# Side-chain requirements of an antibody Fv against a molybdopterin synthase sulfur carrier subunit

The binder covers a strand surface, its neighbouring loops and short helices, and the C-terminal tail of the molybdopterin synthase sulfur carrier subunit from a Chloroflexota bacterium. This surface mixes aromatic and polar side chains and ends in two glycines.

Target sequence: MQITVRFFASLRQTTGISDCTLDVPDGTNLQQAVELLIARYPSLAAHQASWHFAVNQTYAEPDTLLKPGDIISIFPYMAGG

Starting Fv: VH: QVQLVQSGAEVKKPGSSVKVSCKASGGTDTEYYISWVRQAPGQGLEWMGWIILEGNITNYAQKFQGRVIITADESSNTAYMELNSLKSEDTAVYYCAKSGFDDDDDDDPFDPDDFFIWGQGTMVTVSS VL: DIVLTQTPLSLPVSLGDQASISCRSSQSLLDSNGNIGLHWYLQKPGQSPKLLIYKVSNRASGVPDRFSGSGSGTDFTLKISRVEAEDLGVYFCSQLSPRQPGTFGAGTKLELK

Backbone model:
């Protein structure tokens, strides 16, 4: 199945792009998709512990199951107010 | 200098809805988020949710899940908070607050002067 | 949910006194990267909250050095070395992270005796 990945903040600078597509097996969860993404962009690995995710437009946990056409957004630590 | 300007005070009946706007101006950042926080008269601050304007990515407090809708118009740097099925307990000042991403990149250090900025507040009164 | 417990809720002072306000978190606020998103605000009557201290101990721009923050893990303190009239109001600690609901302490009203 095909999914879209969107990069925020410094992740855009590290990858040099704002988004990409990724082909993943059916039944892949968010954490597994991130592992495949890091295999494609190894420079991302240094900071993955600080990342947060959304699936489509909703904040998501790493065990979230993905569906074909899902959009994954990745963003770093958010300073809160 | 960043400013957040909110829409004006509203008086509502129980069972209706309210939509409050929050426009960010004076900043150049496109990668930030807006939190919505309310304060009932004489009470403390209560977080409702946040939105990343780019992509309209949201997270809601469980208490408000199903009643609050937070949206944004990225082209106008405006966030909106809509609260449905209003009750008298929803009488409060509603604030928006701007914040951003604090990553480990030393080349783009976090600047607190561009974040932790609050709007002036919007009084919403729900009375029968 | 993370609960922030502030003490005292009311702090009567004379001008020139030292003031100390405690914020205790129900869970550690230390993340896996060593960041602690614990912040302090002052709210004066009829005004929105204003940032004083971010990330435990960092003063916001324009905040006088009589304000200091400290703490780690679950226990945090805001101190004012010599209270001035402009310092009166309600102080809130706060935390917000994407993974957990944002929360605020109940507030500490700093007021004249």
């Amino acid at each position: 199945m095909q999914i879209t990945v969107r990069f925020f903040a410094s992740l855009r600078q590290t990858t040099g792009i704002s988004d990409c597509t990724l082909d993943v097996p059916d039944g892949t969860n968010l954490q597994q998709a991130v592992e495949l993404l890091i295999a494609r962009y190894p420079s991302l690995a240094a900071h993955q512990a600080s990342w947060h995710f959304a699936v489509n437009q909703t904040y998501a946990e790493p065990d979230t199951l993905l569906k074909p056409g899902d959009i994954i957004s990745i963003f770093p630590y958010m300073a809160g107010g | 200098q960043v400013q957040l300007v909110q829409s004006g005070a509203e008086v509502k009946k129980p069972g209706s809805s309210v939509k409050v706007s929050c426009k960010a101006s004076g900043g150049t950042d496109t990668e930030y988020y807006i939190s919505w926080v309310r304060q009932a008269p004489g009470q403390g601050l209560e977080w409702m949710g946040w939105i990343i304007l780019e992509g309209n990515i949201t997270n809601y407090a469980q208490k408000f899940q199903g009643r609050v809708i937070i949206t944004a118009d990225e082209s106008s740097n405006t966030a909106y908070m809509e609260l449905n099925s209003l009750k008298s307990e929803d009488t409060a000042v509603y604030y928006c607050a701007k914040s951003g991403f604090d990553d480990d990149d030393d080349d783009d250090p976090f600047d607190p002067d561009d974040f932790f900025i609050w709007g002036q507040g919007t009084m919403v009164t729900v009375s029968s | 949910d993370i609960v922030l417990t502030q003490t005292p809720l009311s702090l009567p002072v004379s001008l020139g006194d030292q003031a100390s306000i405690s914020c205790r978190s129900s869970q550690s606020l230390l993340d896996s990267n060593g960041n602690i998103g614990l912040h302090w605000y002052l709210q004066k009557p009829g005004q929105s909250p204003k940032l004083l201290i971010y990330k435990v101990s960092n003063r916001a721009s324009g905040v006088p050095d009589r304000f200091s923050g400290s703490g780690s893990g679950t226990d945090f303190t805001l101190k004012i070395s010599r209270v001035e009239a402009e310092d009166l109001g309600v102080y809130f600690c706060s935390q917000l992270s994407p993974r957990q609901p944002g929360t605020f302490g109940a507030g500490t009203k700093l007021e004249l005796k």

Binder residues carry the prefix H: (heavy chain) or L: (light chain), and target residues carry none. Numbering is sequential along each chain. Each variant is built on, and compared with, the best design so far, called the template. All structures and outcomes are model predictions, not experimental results.

## 1. H:W50→Y and H:F116→Q

Together, H:W50→Y and H:F116→Q would probably compromise binding. In CDR-H2, H:W50 spans Y59, F75 and M78, whereas the smaller tyrosine reaches only M78. In CDR-H3, H:Q116 trades packing against G80 and G81 for a hydrogen bond to the G81 backbone. Both mutations give up nonpolar contact, and either could be responsible.

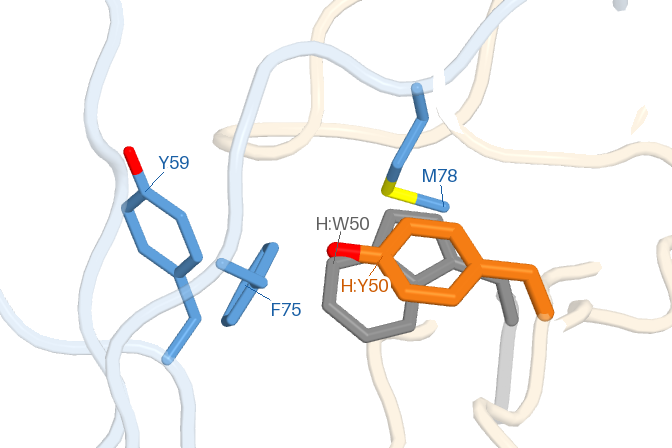
H:W50→Y beside Y59, F75 and M78, with the old side chain gray, the new one orange and target residues blue. Throughout, dashed lines are the polar contacts of just the one model drawn; a bond that most other predictions lack is treated as absent in the text.

## 2. H:F101→W

In silico, H:F101→W looks neutral. This CDR-H3 phenylalanine lies against A9, F75, P76 and M78. Tryptophan keeps all of these and adds F8, so the site seems to accept a larger aromatic ring without rewarding it. The template is unchanged.

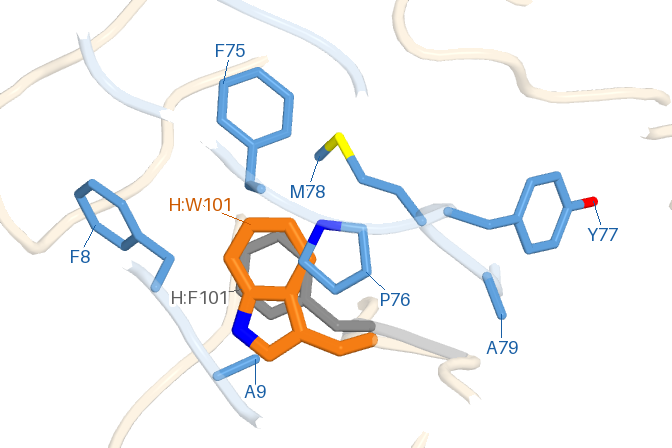
H:F101→W with F8, A9 and F75 to A79.

## 3. H:I57→W

Introducing H:I57→W is predicted to lower binding sharply. H:I57, in CDR-H2, rests on F8, A54 and Q57. Tryptophan exchanges F8 for F75 and bonds to the Q57 backbone, but H:T58 loses its own backbone bond to Q57, H:W50 leaves Y59 and H:I52 leaves M78. The bulky ring appears to unsettle its neighbours.

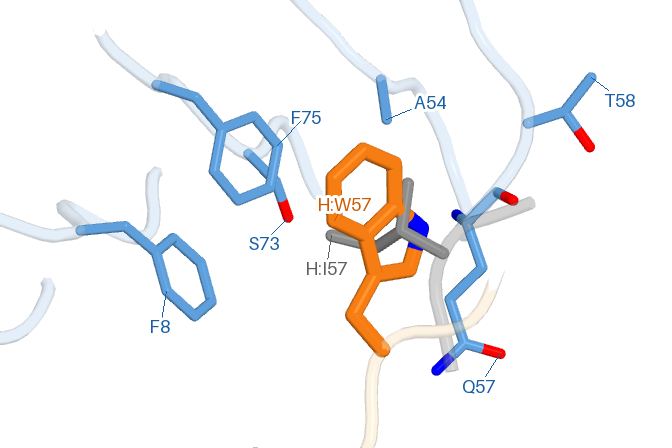
H:I57→W with F8, A54, Q57, T58, S73 and F75.

## 4. H:Y33→K and H:D103→N

With H:Y33→K and H:D103→N, binding would probably weaken. H:Y33, in CDR-H1, touches M78 and A79 and hydrogen-bonds to the backbone of A79 and G80; lysine keeps only M78. H:N103 still touches S10 but loses the aspartate's bond to that residue's backbone and its contact with P76. The two costs cannot be separated.

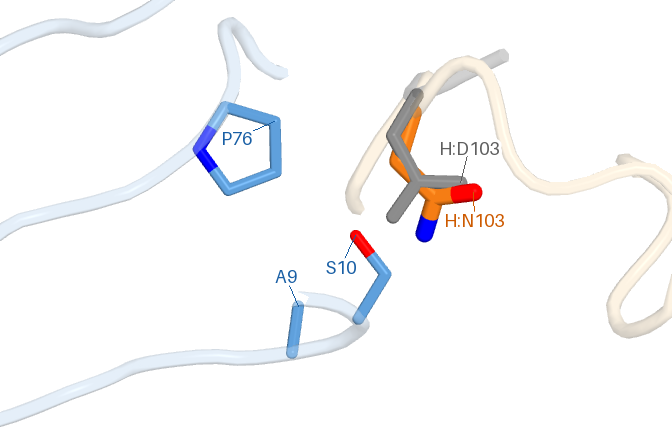
H:D103→N with A9, S10 and P76.

## 5. H:I57→N

Modelled alone, H:I57→N looks like a step down. Asparagine contacts A54, Q57 and F75 but, like tryptophan, loses F8. A polar amide is plausibly a poor substitute for isoleucine beside that ring. Farther away, L:P98 loses Y59 and M78, and L:L96 loses G80.

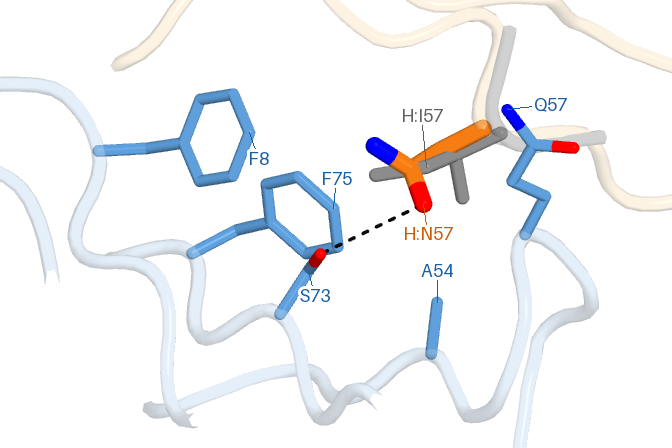
H:I57→N with F8, A54, Q57, S73 and F75.

## 6. H:F115→Y and H:F116→Y

Introducing H:F115→Y and H:F116→Y is expected to raise binding. H:F115 has no stable target contact, whereas H:Y115 lies against A79. H:Y116 stays on G80, although its G81 contact is absent in this model. Tyrosine keeps a flat ring and adds a hydroxyl, which may suit the tail's exposed backbone. However, hydrogen bonds to A79 and S10 disappear elsewhere, so the contacts explain the gain only partly. This variant becomes the template.

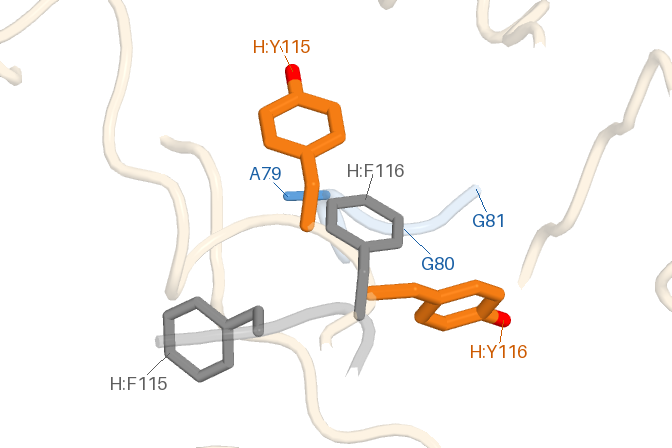
H:F115→Y and H:F116→Y with A79, G80 and G81.

## 7. L:G37→Y

L:G37→Y would probably impair binding. The CDR-L1 glycine only grazes Y77, while tyrosine packs against Y77 and A79. The added contact does not account for the decline; a side chain here may crowd the tail or strain the binder's loop.

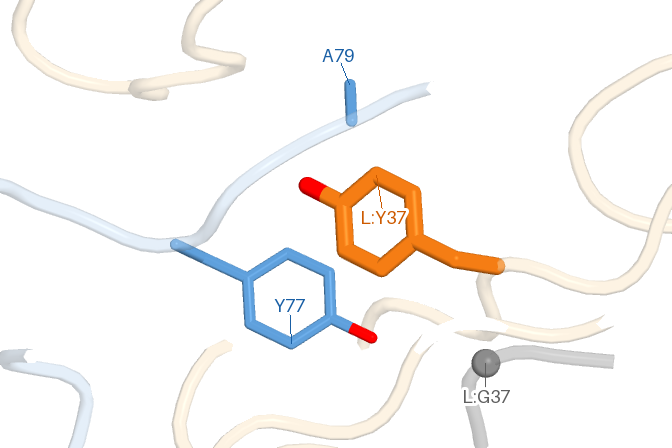
L:G37→Y with Y77 and A79.

## 8. H:T58→K and H:F101→Y

Computed together, H:T58→K and H:F101→Y look like a downgrade. H:K58 keeps the backbone pairing with Q57 and extends it to Y59. H:Y101 retains the phenylalanine's partners and adds F8. The contacts reveal no cause. A hydroxyl in a nonpolar site could be costly, as could losing a strand-favoring threonine.

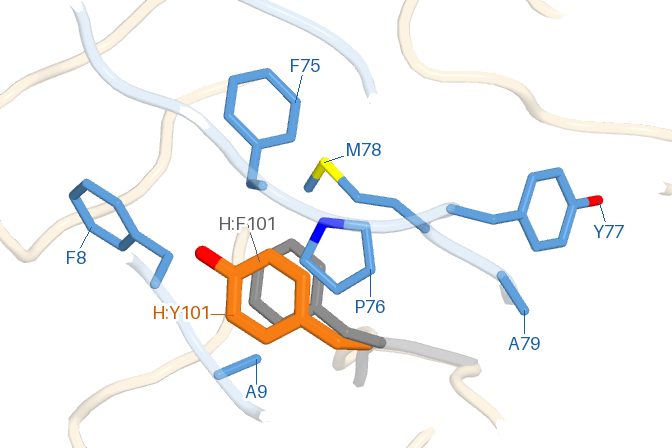
H:F101→Y with F8, A9 and F75 to A79.

## 9. H:F101→R

Introducing H:F101→R is predicted to cut binding substantially. Firm packing against A9, F75, P76 and M78 gives way to glancing contact, and H:Y115 loses A79. A flexible, charged side chain appears unable to replace a ring on this hydrophobic patch.

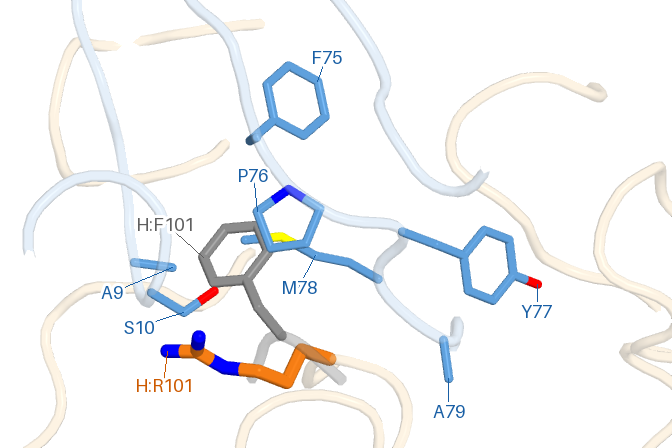
H:F101→R with A9, S10 and F75 to A79.

## 10. H:I57→Y

With H:I57→Y, binding would probably be much weaker. Tyrosine keeps F8, A54 and Q57, adds S73 and F75, and hydrogen-bonds to R6 and S73, while H:W50 loses F75. Retaining F8 is evidently not enough. As with tryptophan, the large ring may interfere with neighbouring packing.

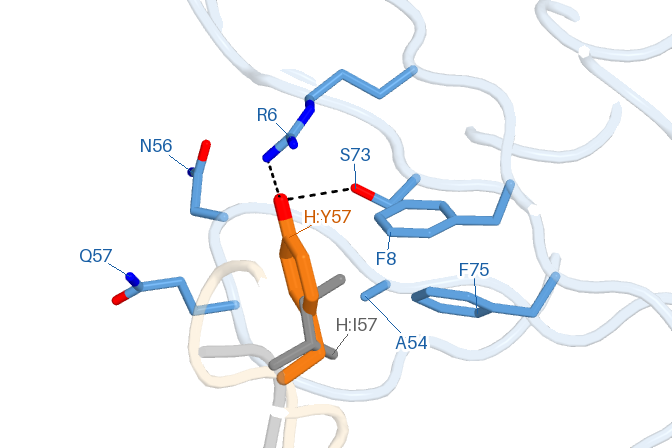
H:I57→Y with R6, F8, A54, N56, Q57, S73 and F75.

## 11. L:P98→N

In the model, L:P98→N makes little difference. The CDR-L3 proline lies against H52, Y59 and M78, and asparagine replaces this packing with a hydrogen bond to H52. The exchange seems roughly even, and the template keeps proline.

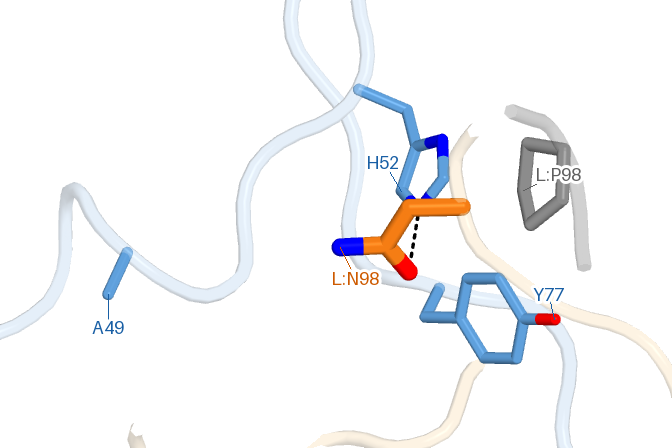
L:P98→N with A49, H52 and Y77, the old binder laid onto the new pose.

## 12. H:F101→L and L:N33→T

Introducing H:F101→L and L:N33→T is expected to reduce binding. Leucine holds only M78, giving up A9, F75 and P76. In CDR-L1, threonine packs against S50, where asparagine only brushes A49 and S50. The lost ring is the likelier cause, although this pair does not isolate it.

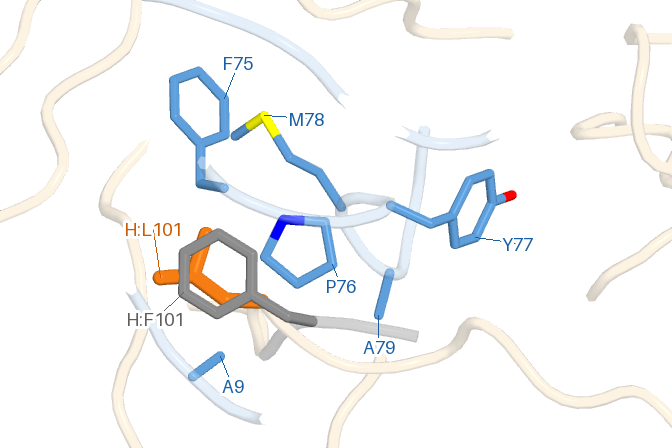
H:F101→L with A9 and F75 to A79.

## 13. H:I52→V

H:I52→V would probably weaken binding. Both CDR-H2 side chains contact F8 and F75, but valine is one carbon shorter and may fill the space against those rings less completely. H:Y115 also loses A79.

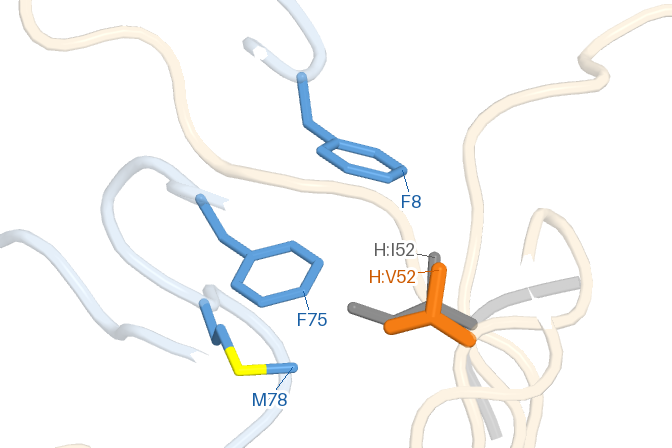
H:I52→V with F8, F75 and M78.

## 14. H:W50→Y

Evaluated alone in silico, H:W50→Y looks like a large downgrade. As in variant 1, tyrosine keeps M78 but loses Y59 and F75. A new salt bridge between L:R99 and E61 does not compensate. The breadth of the indole ring seems necessary to span this patch.

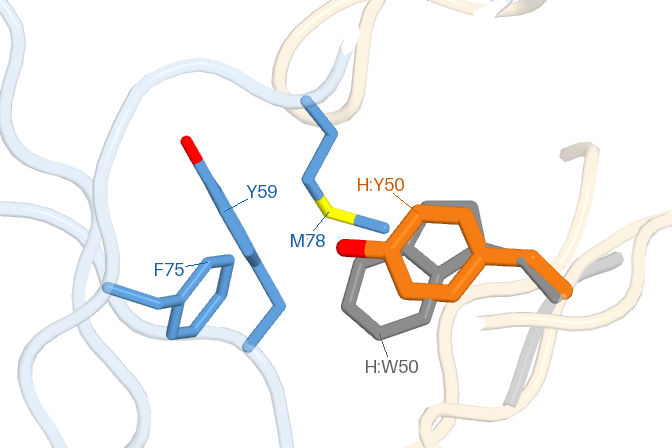
H:W50→Y with Y59, F75 and M78.

## 15. L:S32→G

Introducing L:S32→G is predicted to improve binding. The CDR-L1 serine hydrogen-bonds to the A49 backbone, whereas glycine makes only marginal contact there. The contacts do not explain the gain, though glycine may let the loop adopt a more relaxed shape. This variant becomes the template.

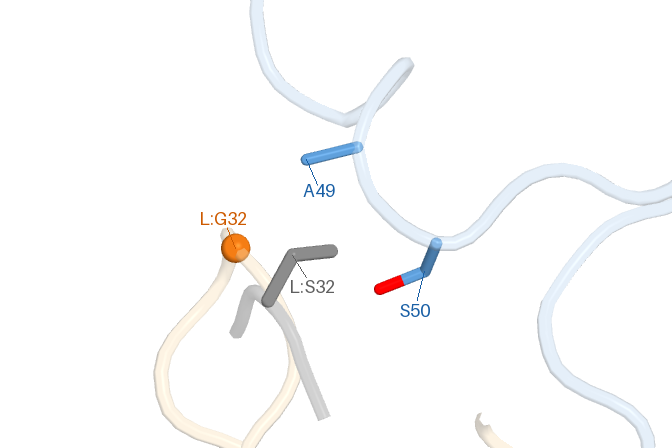
L:S32→G with A49 and S50.

## 16. L:G37→Y

On the updated template, L:G37→Y would probably compromise binding severely. Tyrosine makes firm contact with Y77, but H:D102 and L:K55 lose theirs, and H:Y116 loses G81. The new ring appears to compete with existing partners, consistent with the crowding proposed for variant 7.

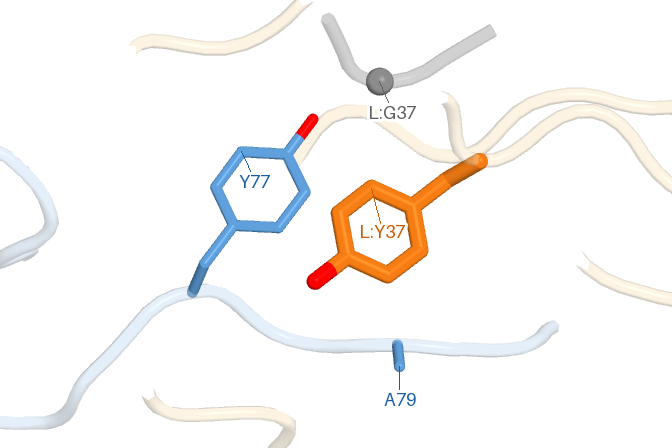
L:G37→Y with Y77 and A79.

## 17. H:Y116→F

The reversion H:Y116→F looks unfavorable in the model. The template's tyrosine covers G80 and G81, but phenylalanine covers only G80. H:Y33 and H:S99 lose their bonds to the G80 backbone, though H:S99 gains one to G81, and H:Y115 loses A79. This isolates a benefit of the hydroxyl, possibly in positioning the tail, but leaves the contribution of H:Y115 unresolved.

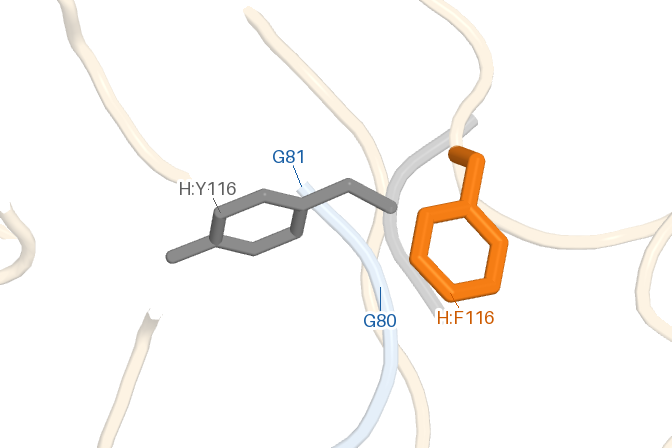
H:Y116→F with G80 and G81.

## 18. L:G37→Q and L:S94→D

Introducing L:G37→Q and L:S94→D is expected to lower binding. Glutamine packs against Y77, which glycine only grazes. In CDR-L3, aspartate preserves the serine's hydrogen bond to the G81 backbone but brings negative charge near the target's terminal carboxylate. Elsewhere, H:I52 loses F8 and L:D31 loses its bond to S50. Crowding or repulsion could be responsible.

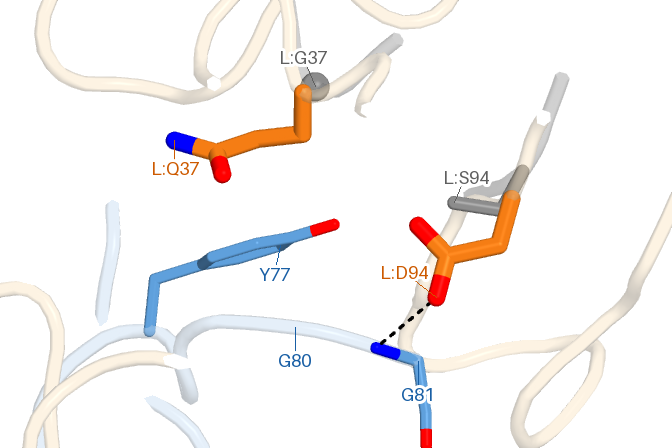
L:G37→Q and L:S94→D with Y77, G80 and G81.

## Final design and target preferences

The best design is variant 15, which carries H:F115→Y, H:F116→Y and L:S32→G. Its interface is modelled with confidence, and it is predicted to bind far better than the starting Fv.

Final Fv: VH: QVQLVQSGAEVKKPGSSVKVSCKASGGTDTEYYISWVRQAPGQGLEWMGWIILEGNITNYAQKFQGRVIITADESSNTAYMELNSLKSEDTAVYYCAKSGFDDDDDDDPFDPDDYYIWGQGTMVTVSS VL: DIVLTQTPLSLPVSLGDQASISCRSSQSLLDGNGNIGLHWYLQKPGQSPKLLIYKVSNRASGVPDRFSGSGSGTDFTLKISRVEAEDLGVYFCSQLSPRQPGTFGAGTKLELK

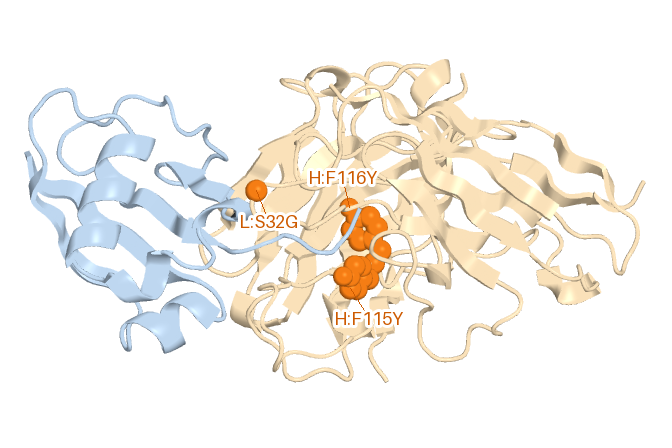
The final complex, with the target pale blue, the binder pale orange and side chains that differ from the start as orange spheres.

The predictions favor close nonpolar packing over F8, A9, Y59, F75, P76 and M78. This calls for tryptophan at H:50, phenylalanine or tryptophan at H:101, and isoleucine at H:52 and H:57. Around this core, H:E31 and H:E54 form salt bridges with R12, and H:T58 pairs with the backbone of Q57 and Y59; these contacts are not tested in isolation.

The A79–G81 tail offers mostly backbone. The models favor flat rings against it, particularly tyrosine at H:116 alongside H:Y115, with hydrogen bonds from H:Y33, H:S99, L:H39 and L:S94. Glycine is preferred at L:32 and L:37, while L:98 accepts proline or asparagine.

The predictions argue against smaller side chains at H:50 or H:52, positive charge at H:101, aromatic or polar replacements at H:57, and added bulk at L:37 beside Y77. Extra contacts alone do not signal better predicted binding, especially when they displace those of neighbouring residues.